# A nanobody against a charged, methionine-rich surface

Arginine and lysine make a surface positively charged, while methionine and leucine make it greasy. This site mixes the two, so a binder must cover nonpolar side chains without stripping water from charges that it cannot pair. The target is a putative nucleic-acid-binding protein implicated in transcription termination, from Thermoanaerobacteraceae, and the sequence may be one domain of it. All structures here are predicted, and each verdict on binding is computed from them rather than measured.

Target sequence: MKTKKVPMRMCLGCQQMKPKKELIRIVRRAKDSGVQVDLTGKVAGRGCYICRNVDCFEKAVKLKRIEKALEIPISEEIYQQLKREVQDEE

Starting nanobody: QVQLQESGGGLVQAGGSLRLSCAASAALSDLIAVGWYRQAPGKERAAAAAAGAGSPGIAADSVKGRFTISRDNAKNTVYLQMNSLKPEDTAVYYCAAGDIRNSDKAYWGQGTQVTVSS

Here is the predicted structure of the unmutated complex.
């Protein structure tokens, strides 16, 4: 049986490597530097990841890790969208 | 660019101990999310021990109390002490690290095989 390779990324909240499919991606788009939540995983740009839960979201926000990872200020609208996304996955 | 290299794997009898080492090409103070992961054939890669900022990582219940992660910053090396080994601990063990400023990438070593015989 072949060992399956699963892409893994670091969650900015708990700082653990998790399967990429278990994470929410936030991206600074290559084309215009706009920031969006990337539910497809296919938006071109610099990305970062958080687990789909409130605790990891709140920790990443409190420590400003999304802003650090993307090197751009993050709008309140994006934070509210992220909060809704992690609550929907509960 | 960070390179990680594991060592210390091998064959050990159940109940035995091993210490894995992971040498990093960059200072450990510049890395975050340094931890150990394992993957048995046909299984998903899962945390064996992960450490945030100097705290012991959270490991799966099956290794709780038996595996300890530590680091030696002077040697840029992270360790996994594995005690009371069981056959179900047989896996390839990987060291991994992240850099917040390059979060689309995870840095992985090549892995070291640990085989626990009964």
């Amino acid at each position: 049986m072949k060992t399956k390779k699963v892409p893994m990324r670091m969650c900015l909240g708990c700082q653990q490597m998790k399967p990429k499919k278990e994470l929410i991606r936030i991206v600074r788009r290559a084309k215009d530097s706009g920031v969006q939540v990337d539910l497809t995983g296919k938006v071109a740009g610099r990305g970062c990841y958080i687990c789909r839960n409130v605790d990891c979201f709140e920790k990443a926000v409190k420590l400003k890790r999304i802003e650090k990872a993307l090197e751009i200020p993050i709008s309140e609208e994006i934070y509210q969208q992220l909060k809704r996304e992690v609550q929907d996955e509960e | 660019q960070v390179q990680l290299q594991e060592s210390g794997g091998g064959l050990v009898q159940a109940g035995g101990s091993l210490r894995l080492s992971c040498a990093a090409s960059a200072a450990l103070s510049d890395l975050i999310a340094v931890g150990w992961y394992r993957q048995a054939p046909g299984k998903e890669r899962a945390a064996a021990a992960a450490a945030g900022a100097g705290s012991p990582g959270i490991a799966a219940d099956s290794v709780k109390g038996r595996f300890t992660i530590s680091r030696d910053n002077a040697k840029n090396t992270v360790y996994l002490q594995m005690n009371s080994l069981k056959p179900e601990d047989t896996a390839v063990y990987y060291c991994a690290a992240g850099d917040i400023r390059n979060s689309d990438k995870a840095y992985w070593g090549q892995g070291t095989q640990v085989t626990v015989s009964s």

Numbering runs sequentially along each chain, with no antibody scheme. Every mutation is in the binder, and each mutant is compared with the parent sequence, the best design up to that point.

## The starting interface

The binder's CDR3 loop makes most of the contacts. Its Ile100 rests on the target's helical residues Arg65, Lys68 and Ala69, while its Asp104 reaches target Arg9, Arg25, Gly47 and Tyr49 in the strands. Binder Ile32 and Ala33, in CDR1, cover target Met10, and binder Tyr37, Ala96, Ala106 and Trp108 gather around target Met17.

## The loops against the strands and helix

The first mutant, I32Y with A96G, ranks lower than the starting design. In the parent, binder Ile32 lies against target Met10 and binder Ala96 against target Met17. Tyrosine adds bulk and a hydroxyl, while glycine removes a methyl group and loosens the backbone. Either could disturb the methionine contacts, but the mutant cannot be placed reliably enough to tell.

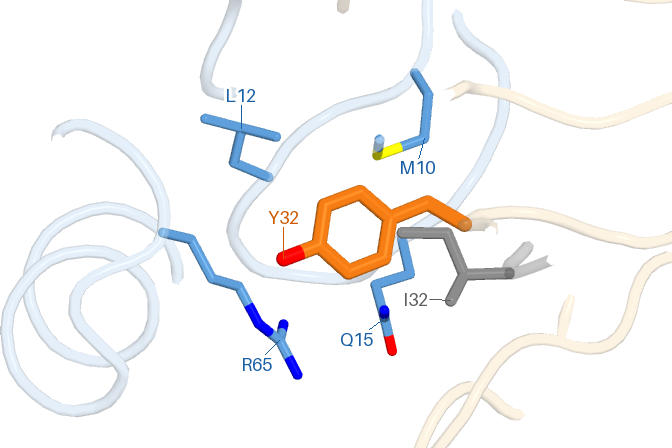
I32Y near target Met10, Leu12, Gln15 and Arg65, with the old side chain gray, the new one orange and the target's residues blue. Dashes in these pictures mark polar contacts in a single prediction; a bond that most other predictions lack is treated as absent in the text.

Pairing I32T with D104T gives a large predicted loss. Binder Asp104 forms a salt bridge with target Arg25 and hydrogen-bonds to target Tyr49 and the Gly47 backbone. Neutral threonine cannot replace that charge, and at position 32 it offers target Met10 less nonpolar surface. No dependable binding mode emerges, and either mutation may contribute.

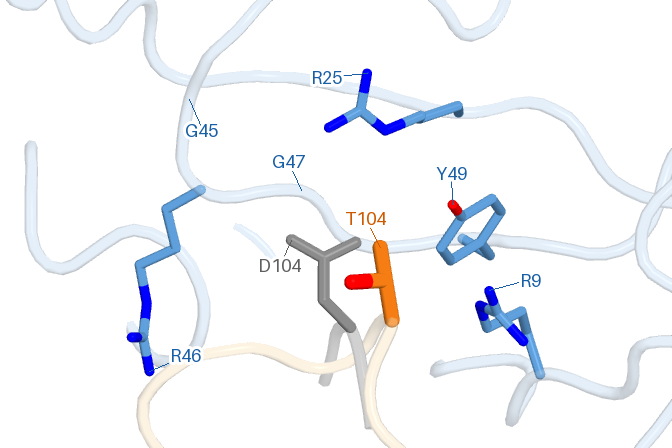
D104T among target Arg9, Arg25, Gly47 and Tyr49.

With G52A and R101S, predicted affinity falls sharply. Binder Gly52, in CDR2, only grazes target Gln15, and binder Arg101 hydrogen-bonds through its backbone to target Arg46, a bond that serine could in principle keep. The mutant's placement is uncertain, and these contacts do not explain so large a loss.

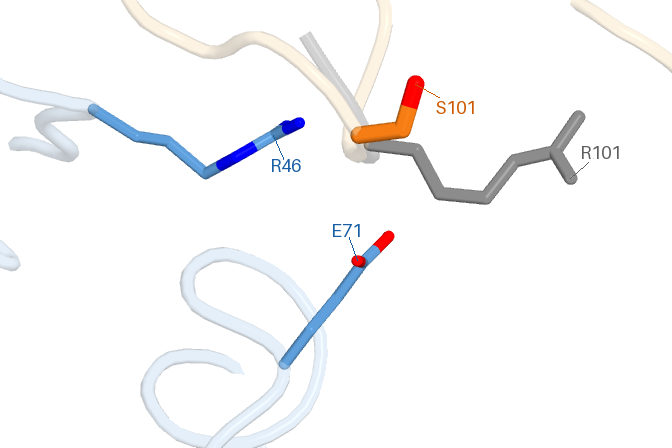
R101S beside target Arg46 and Glu71.

The mutant carrying A97Y and I100W comes out behind in the prediction. Position 97 hardly reaches target Met17 with either side chain. Binder Trp100 keeps target Arg65 and Lys68, leaves Ala69, and spreads onto Met10, Leu12 and Gln15. Meanwhile binder Asp104 loses its hydrogen bond to target Gly47, and binder Ala96 and Ser103 come away from target Met17 and Cys48, respectively. The added bulk may win new contacts at the expense of the rest of the loop.

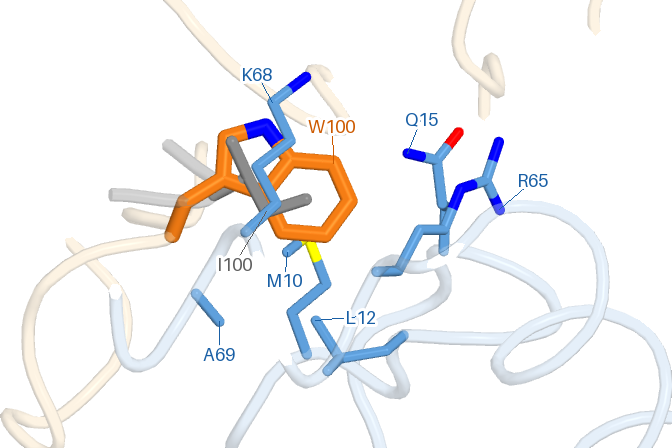
I100W with target Met10, Leu12, Gln15, Arg65, Lys68 and Ala69.

I100F together with D104Q ranks far lower. Phenylalanine puts a flat ring where isoleucine met the target helix. Glutamine can still form hydrogen bonds, but it is longer than aspartate and has no charge to offer target Arg25. The model finds no convincing arrangement, so the missing salt bridge is only a plausible cause.

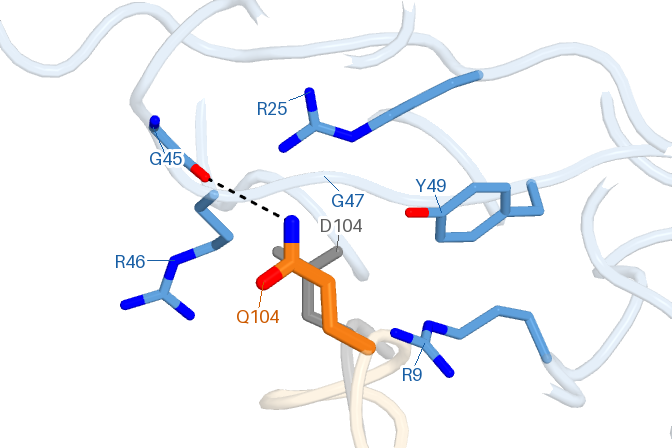
D104Q near target Arg9, Arg25, Gly47 and Tyr49.

G98N and I100L bring a predicted loss. Binder Gly98 sits just within reach of target Met10 and Met17, a greasy setting for asparagine's polar amide. Leucine keeps the size of binder Ile100 but branches differently, which may alter its fit against the target helix. The modelled complex is too uncertain to confirm either idea.

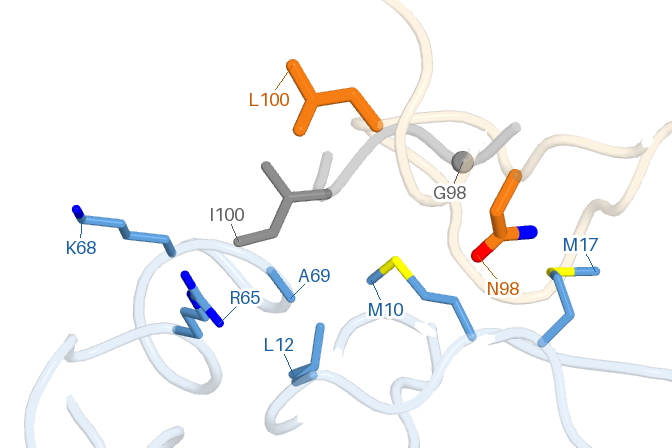
I100L and G98N with target Met10, Met17, Arg65, Lys68 and Ala69.

Combining I32P with D104H leaves the mutant far behind in the prediction, without a well-defined complex. Proline restricts the CDR1 backbone beside target Met10, and histidine puts a mostly neutral ring where a carboxylate faced target Arg25. Threonine, glutamine and histidine at binder position 104 all accompany large losses, which points to a need for aspartate, although none is tested alone.

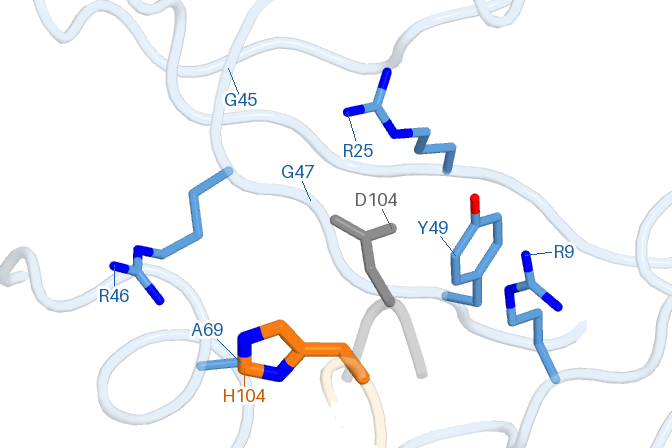
D104H among target Arg9, Arg25, Gly47 and Tyr49.

## Around target Met10 and Met17

A33P with G98A ranks higher, and this mutant becomes the parent sequence. Binder Pro33 keeps alanine's contacts with target Met10 and Gln15, while binder Ala98 now rests on Met10. Binder Ser103 gains a hydrogen bond to the target Gly47 backbone, although binder Ile32, Ala96 and Ile100 lose touch with target Met10, Met17 and Lys68, respectively. Both mutations add a little nonpolar surface and restrict the backbone, so either may help hold the loops in a suitable shape.

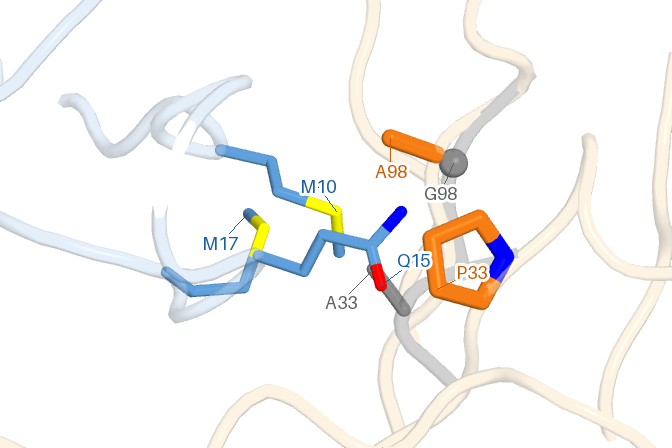
A33P and G98A beside target Met10, Gln15 and Met17.

On this new parent, L31V and A106K make predicted affinity fall steeply. Binder Leu31 only brushes target Lys68, whereas binder Ala106 lies against target Met17. Lysine brings a long, positive side chain to a nonpolar contact on an already basic target. That seems the likelier problem, though the mutant has no trustworthy docked position.

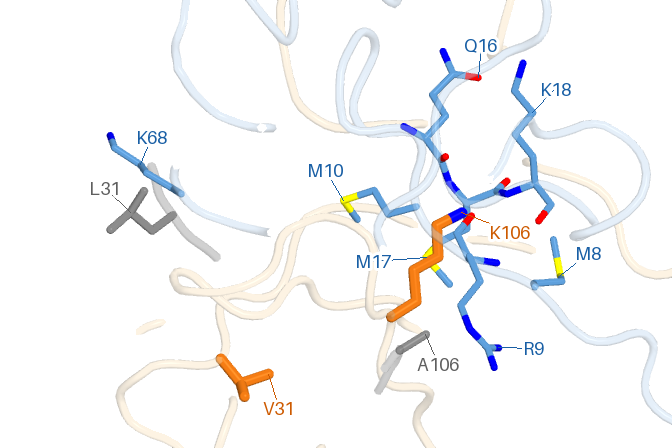
A106K and L31V, laid onto the earlier design's pose, near target Arg9, Met17, Lys18 and Lys68.

The combination of G52M and A106Y ranks far lower. Small binder residues become large ones, at the margin of target Gln15 and against target Met17. Both new side chains can make nonpolar contacts, so crowding is a reasonable guess, but the prediction does not settle on a complex that could show it.

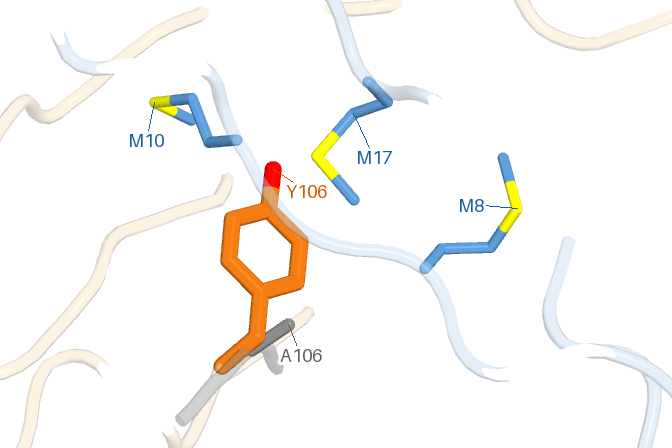
A106Y with target Met8, Met10 and Met17.

P33K plus A98I produces a large predicted loss. Both parent residues touch target Met10, and binder Pro33 also meets target Gln15. Lysine trades a compact ring for a flexible, charged chain, while isoleucine needs much more room than alanine. Either could spoil the fit around the methionine, though the new contacts cannot be assigned reliably.

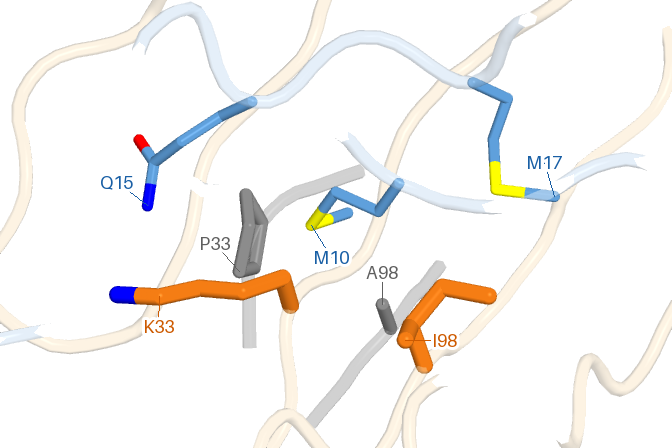
P33K and A98I near target Met10, Gln15 and Met17.

With S103M and A106P, the mutant comes out ahead in the prediction, and both mutations are carried forward. Binder Met103 exchanges serine's hydrogen bond to target Gly47 for nonpolar contact with target Met10, Leu12 and Cys48. Binder Pro106 keeps target Met17 and adds Arg9, although binder Asp104 loses its backbone hydrogen bond to that arginine. Flexible methionine may fill the greasy patch while proline steadies the loop, but their contributions cannot be separated.

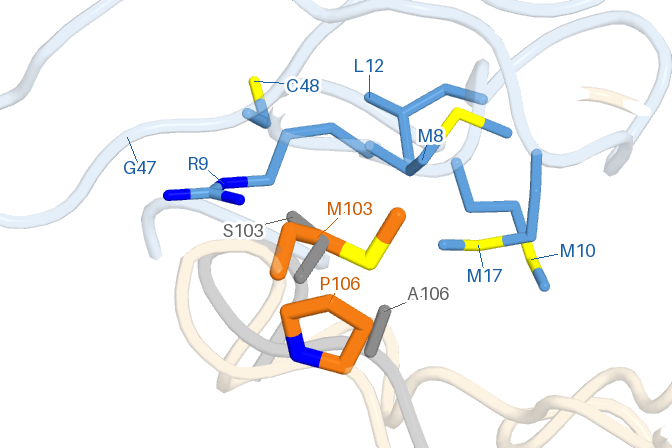
S103M and A106P with target Arg9, Met10, Leu12, Met17, Gly47 and Cys48.

## The middle of CDR3 and the flanking loops

R101K with M103I ranks lower than the new parent. Binder Arg101 now lies against target Glu71, whereas lysine instead makes a backbone hydrogen bond to target Arg46. Binder Ile103 retains target Leu12 and Cys48 but misses Met10. The nanobody shifts, and its Ile100 trades target Leu12 for Lys68. Its Asp104 swaps the salt bridge from target Arg25 to Arg9, leans on Tyr49 and loses the hydrogen bond to Gly47. Isoleucine's shorter reach and the rearranged polar network are both possible causes.

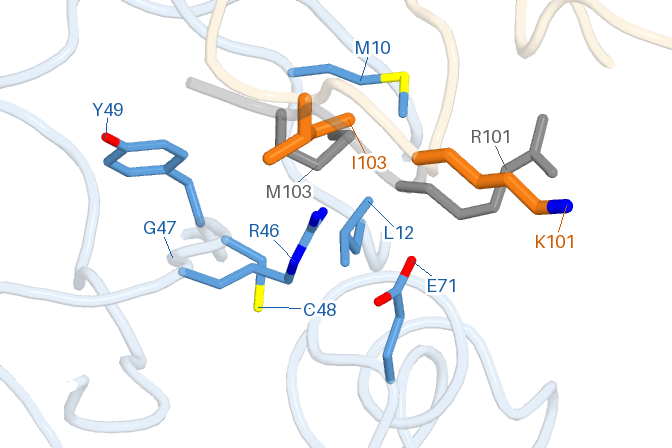
M103I and R101K among target Met10, Leu12, Arg46, Cys48 and Glu71.

For I58V with D104T, the predicted loss is large, and no clear binding mode remains. Binder Ile58 has no consistent contact with the target, while binder Asp104 engages target Arg25, Gly47 and Tyr49. Since the accompanying mutation is conservative and removes no steady contact, this result strengthens the inference that the carboxylate anchors the interface.

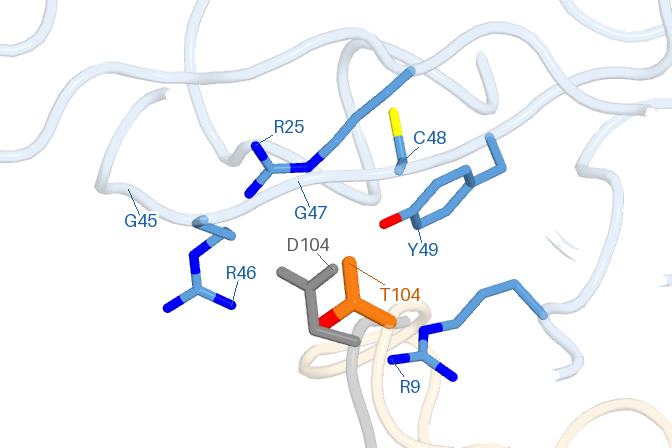
D104T beside target Arg25, Gly47, Cys48 and Tyr49.

Predicted affinity falls with S55N and A98M. Neither residue at binder position 55 holds a steady target contact. Binder Met98 reaches target Met17 as well as Met10, but the nanobody moves. Its Pro33 leaves target Met10 and Gln15, and its Asp104 no longer presses against target Gly47, while its Ile32 and Ile100 regain target Met10 and Lys68, respectively. A long side chain at position 98 may displace its neighbours even when its chemistry suits the surface.

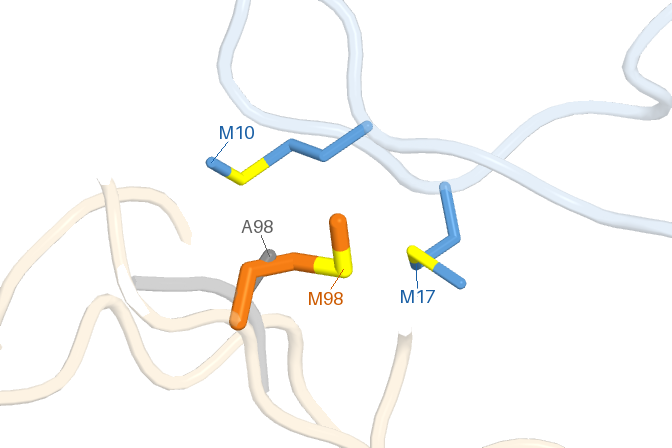
A98M with target Met10 and Met17.

S55G and R101S leave the prediction about level, so the parent sequence is kept. Position 55 still makes no lasting contact, and binder Ser101 only skims target Arg46 and Glu71. Binder Ala53 and Asp104 gain backbone hydrogen bonds to target Gln15 and Arg9, respectively, and binder Ile100 picks up target Lys68, perhaps in compensation. Arginine thus looks dispensable here. That casts suspicion on G52A in the earlier R101S mutant, although its parent was different.

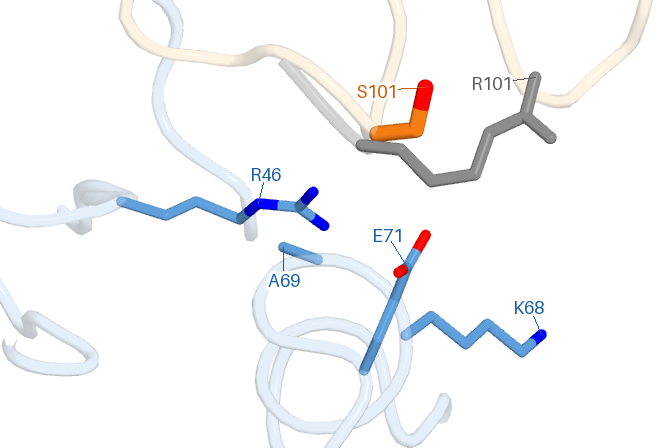
R101S near target Arg46, Lys68, Ala69 and Glu71.

A98N with D104Y comes out far behind in the prediction. An amide replaces the methyl group against target Met10, and a bulky, neutral ring replaces the carboxylate paired with target Arg25. The mutant cannot be positioned with confidence, but its loss agrees with the earlier results for asparagine at binder position 98 and for removing Asp104.

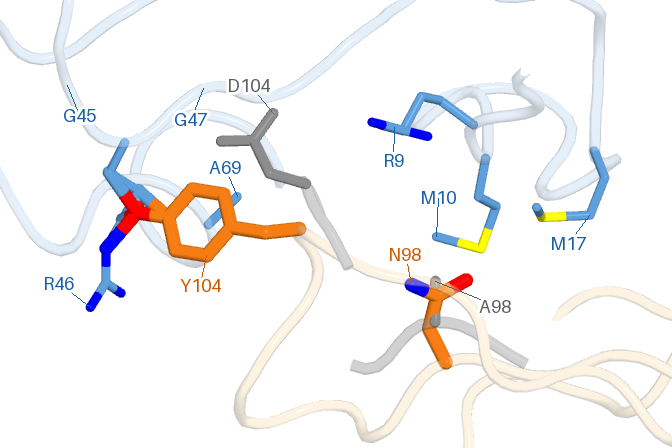
D104Y and A98N with target Arg9, Met10, Met17 and Gly47.

Together, I32L and R101H give a predicted gain, making this mutant the parent sequence. Binder Leu32 lies against target Met10, where isoleucine had no steady contact, and binder Pro33 gives up that methionine. Binder His101 stays against target Glu71, as arginine did, and adds hydrogen bonds to it and to the target Lys68 backbone. Binder Ile100 also recovers target Lys68, and binder Asp104 regains its backbone bond to target Arg9. Histidine's compact polar ring may suit this edge of the helix, though the gain belongs to the pair.

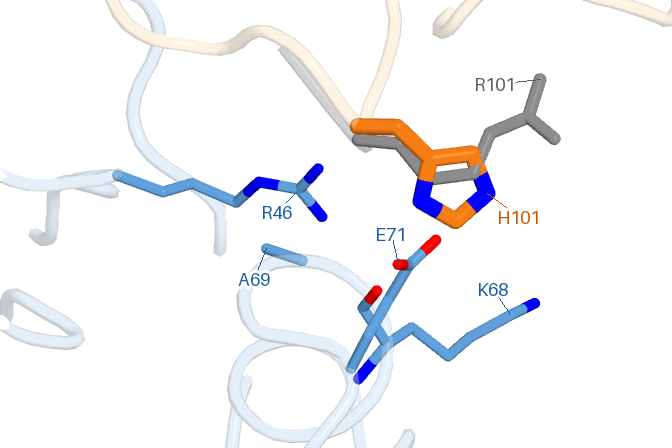
R101H beside target Arg46, Lys68, Ala69 and Glu71.

The mutant with P33Y and I100L ranks far lower. Binder Tyr33 keeps target Gln15 and adds Met10, and binder Ile58 reaches target Gln16. Binder Leu100, however, holds only target Lys68 and Ala69, losing Leu12 and Arg65. The new contacts apparently cannot make up for losing isoleucine's shape, proline's rigidity or both.

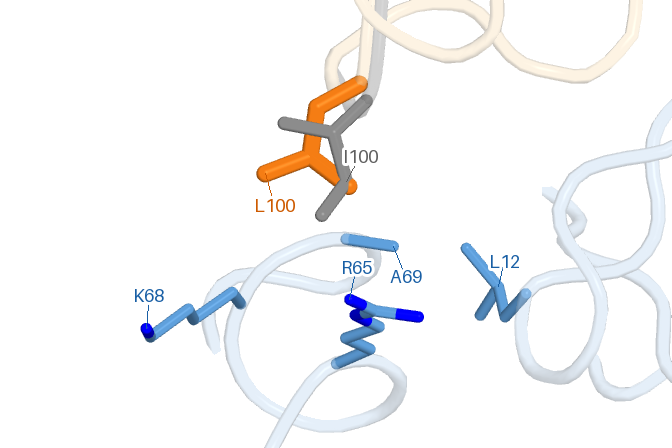
I100L with target Leu12, Arg65, Lys68 and Ala69.

## The interface as a whole

The best design carries I32L, A33P, G98A, R101H, S103M and A106P. It ranks far higher than the starting nanobody, and its interface is confidently predicted.

Final sequence: QVQLQESGGGLVQAGGSLRLSCAASAALSDLLPVGWYRQAPGKERAAAAAAGAGSPGIAADSVKGRFTISRDNAKNTVYLQMNSLKPEDTAVYYCAAADIHNMDKPYWGQGTQVTVSS

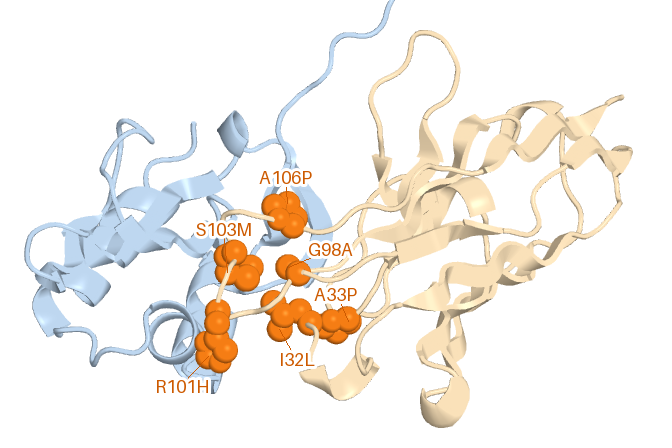
The whole final complex, with the target pale blue, the binder pale orange and the side chains that differ from the start as orange spheres.

The predictions favor an acidic anchor surrounded by closely fitted nonpolar side chains. The anchor is binder Asp104, which engages target Arg9, Arg25, Gly47 and Tyr49, and every mutant lacking it shows a large predicted loss. Binder Leu32, Ala98 and Met103 cover target Met10, with Met103 extending to target Leu12 and Cys48. Binder Pro106 and the framework residues Tyr37 and Trp108 cover target Met17, though these aromatics are never varied.

At the target helix, the favored binder residues are isoleucine at 100, for its branched nonpolar shape, and histidine at 101, which hydrogen-bonds to target Lys68 and Glu71. Compact residues fare best at binder positions 33, 98 and 106: proline, alanine and proline. Because the mutations come in pairs, each preference is an inference. With that limit, the predictions argue against bulky or positive side chains at those compact positions, against leucine or aromatic rings at 100, against enlarging binder Gly52, and above all against giving up the carboxylate at 104.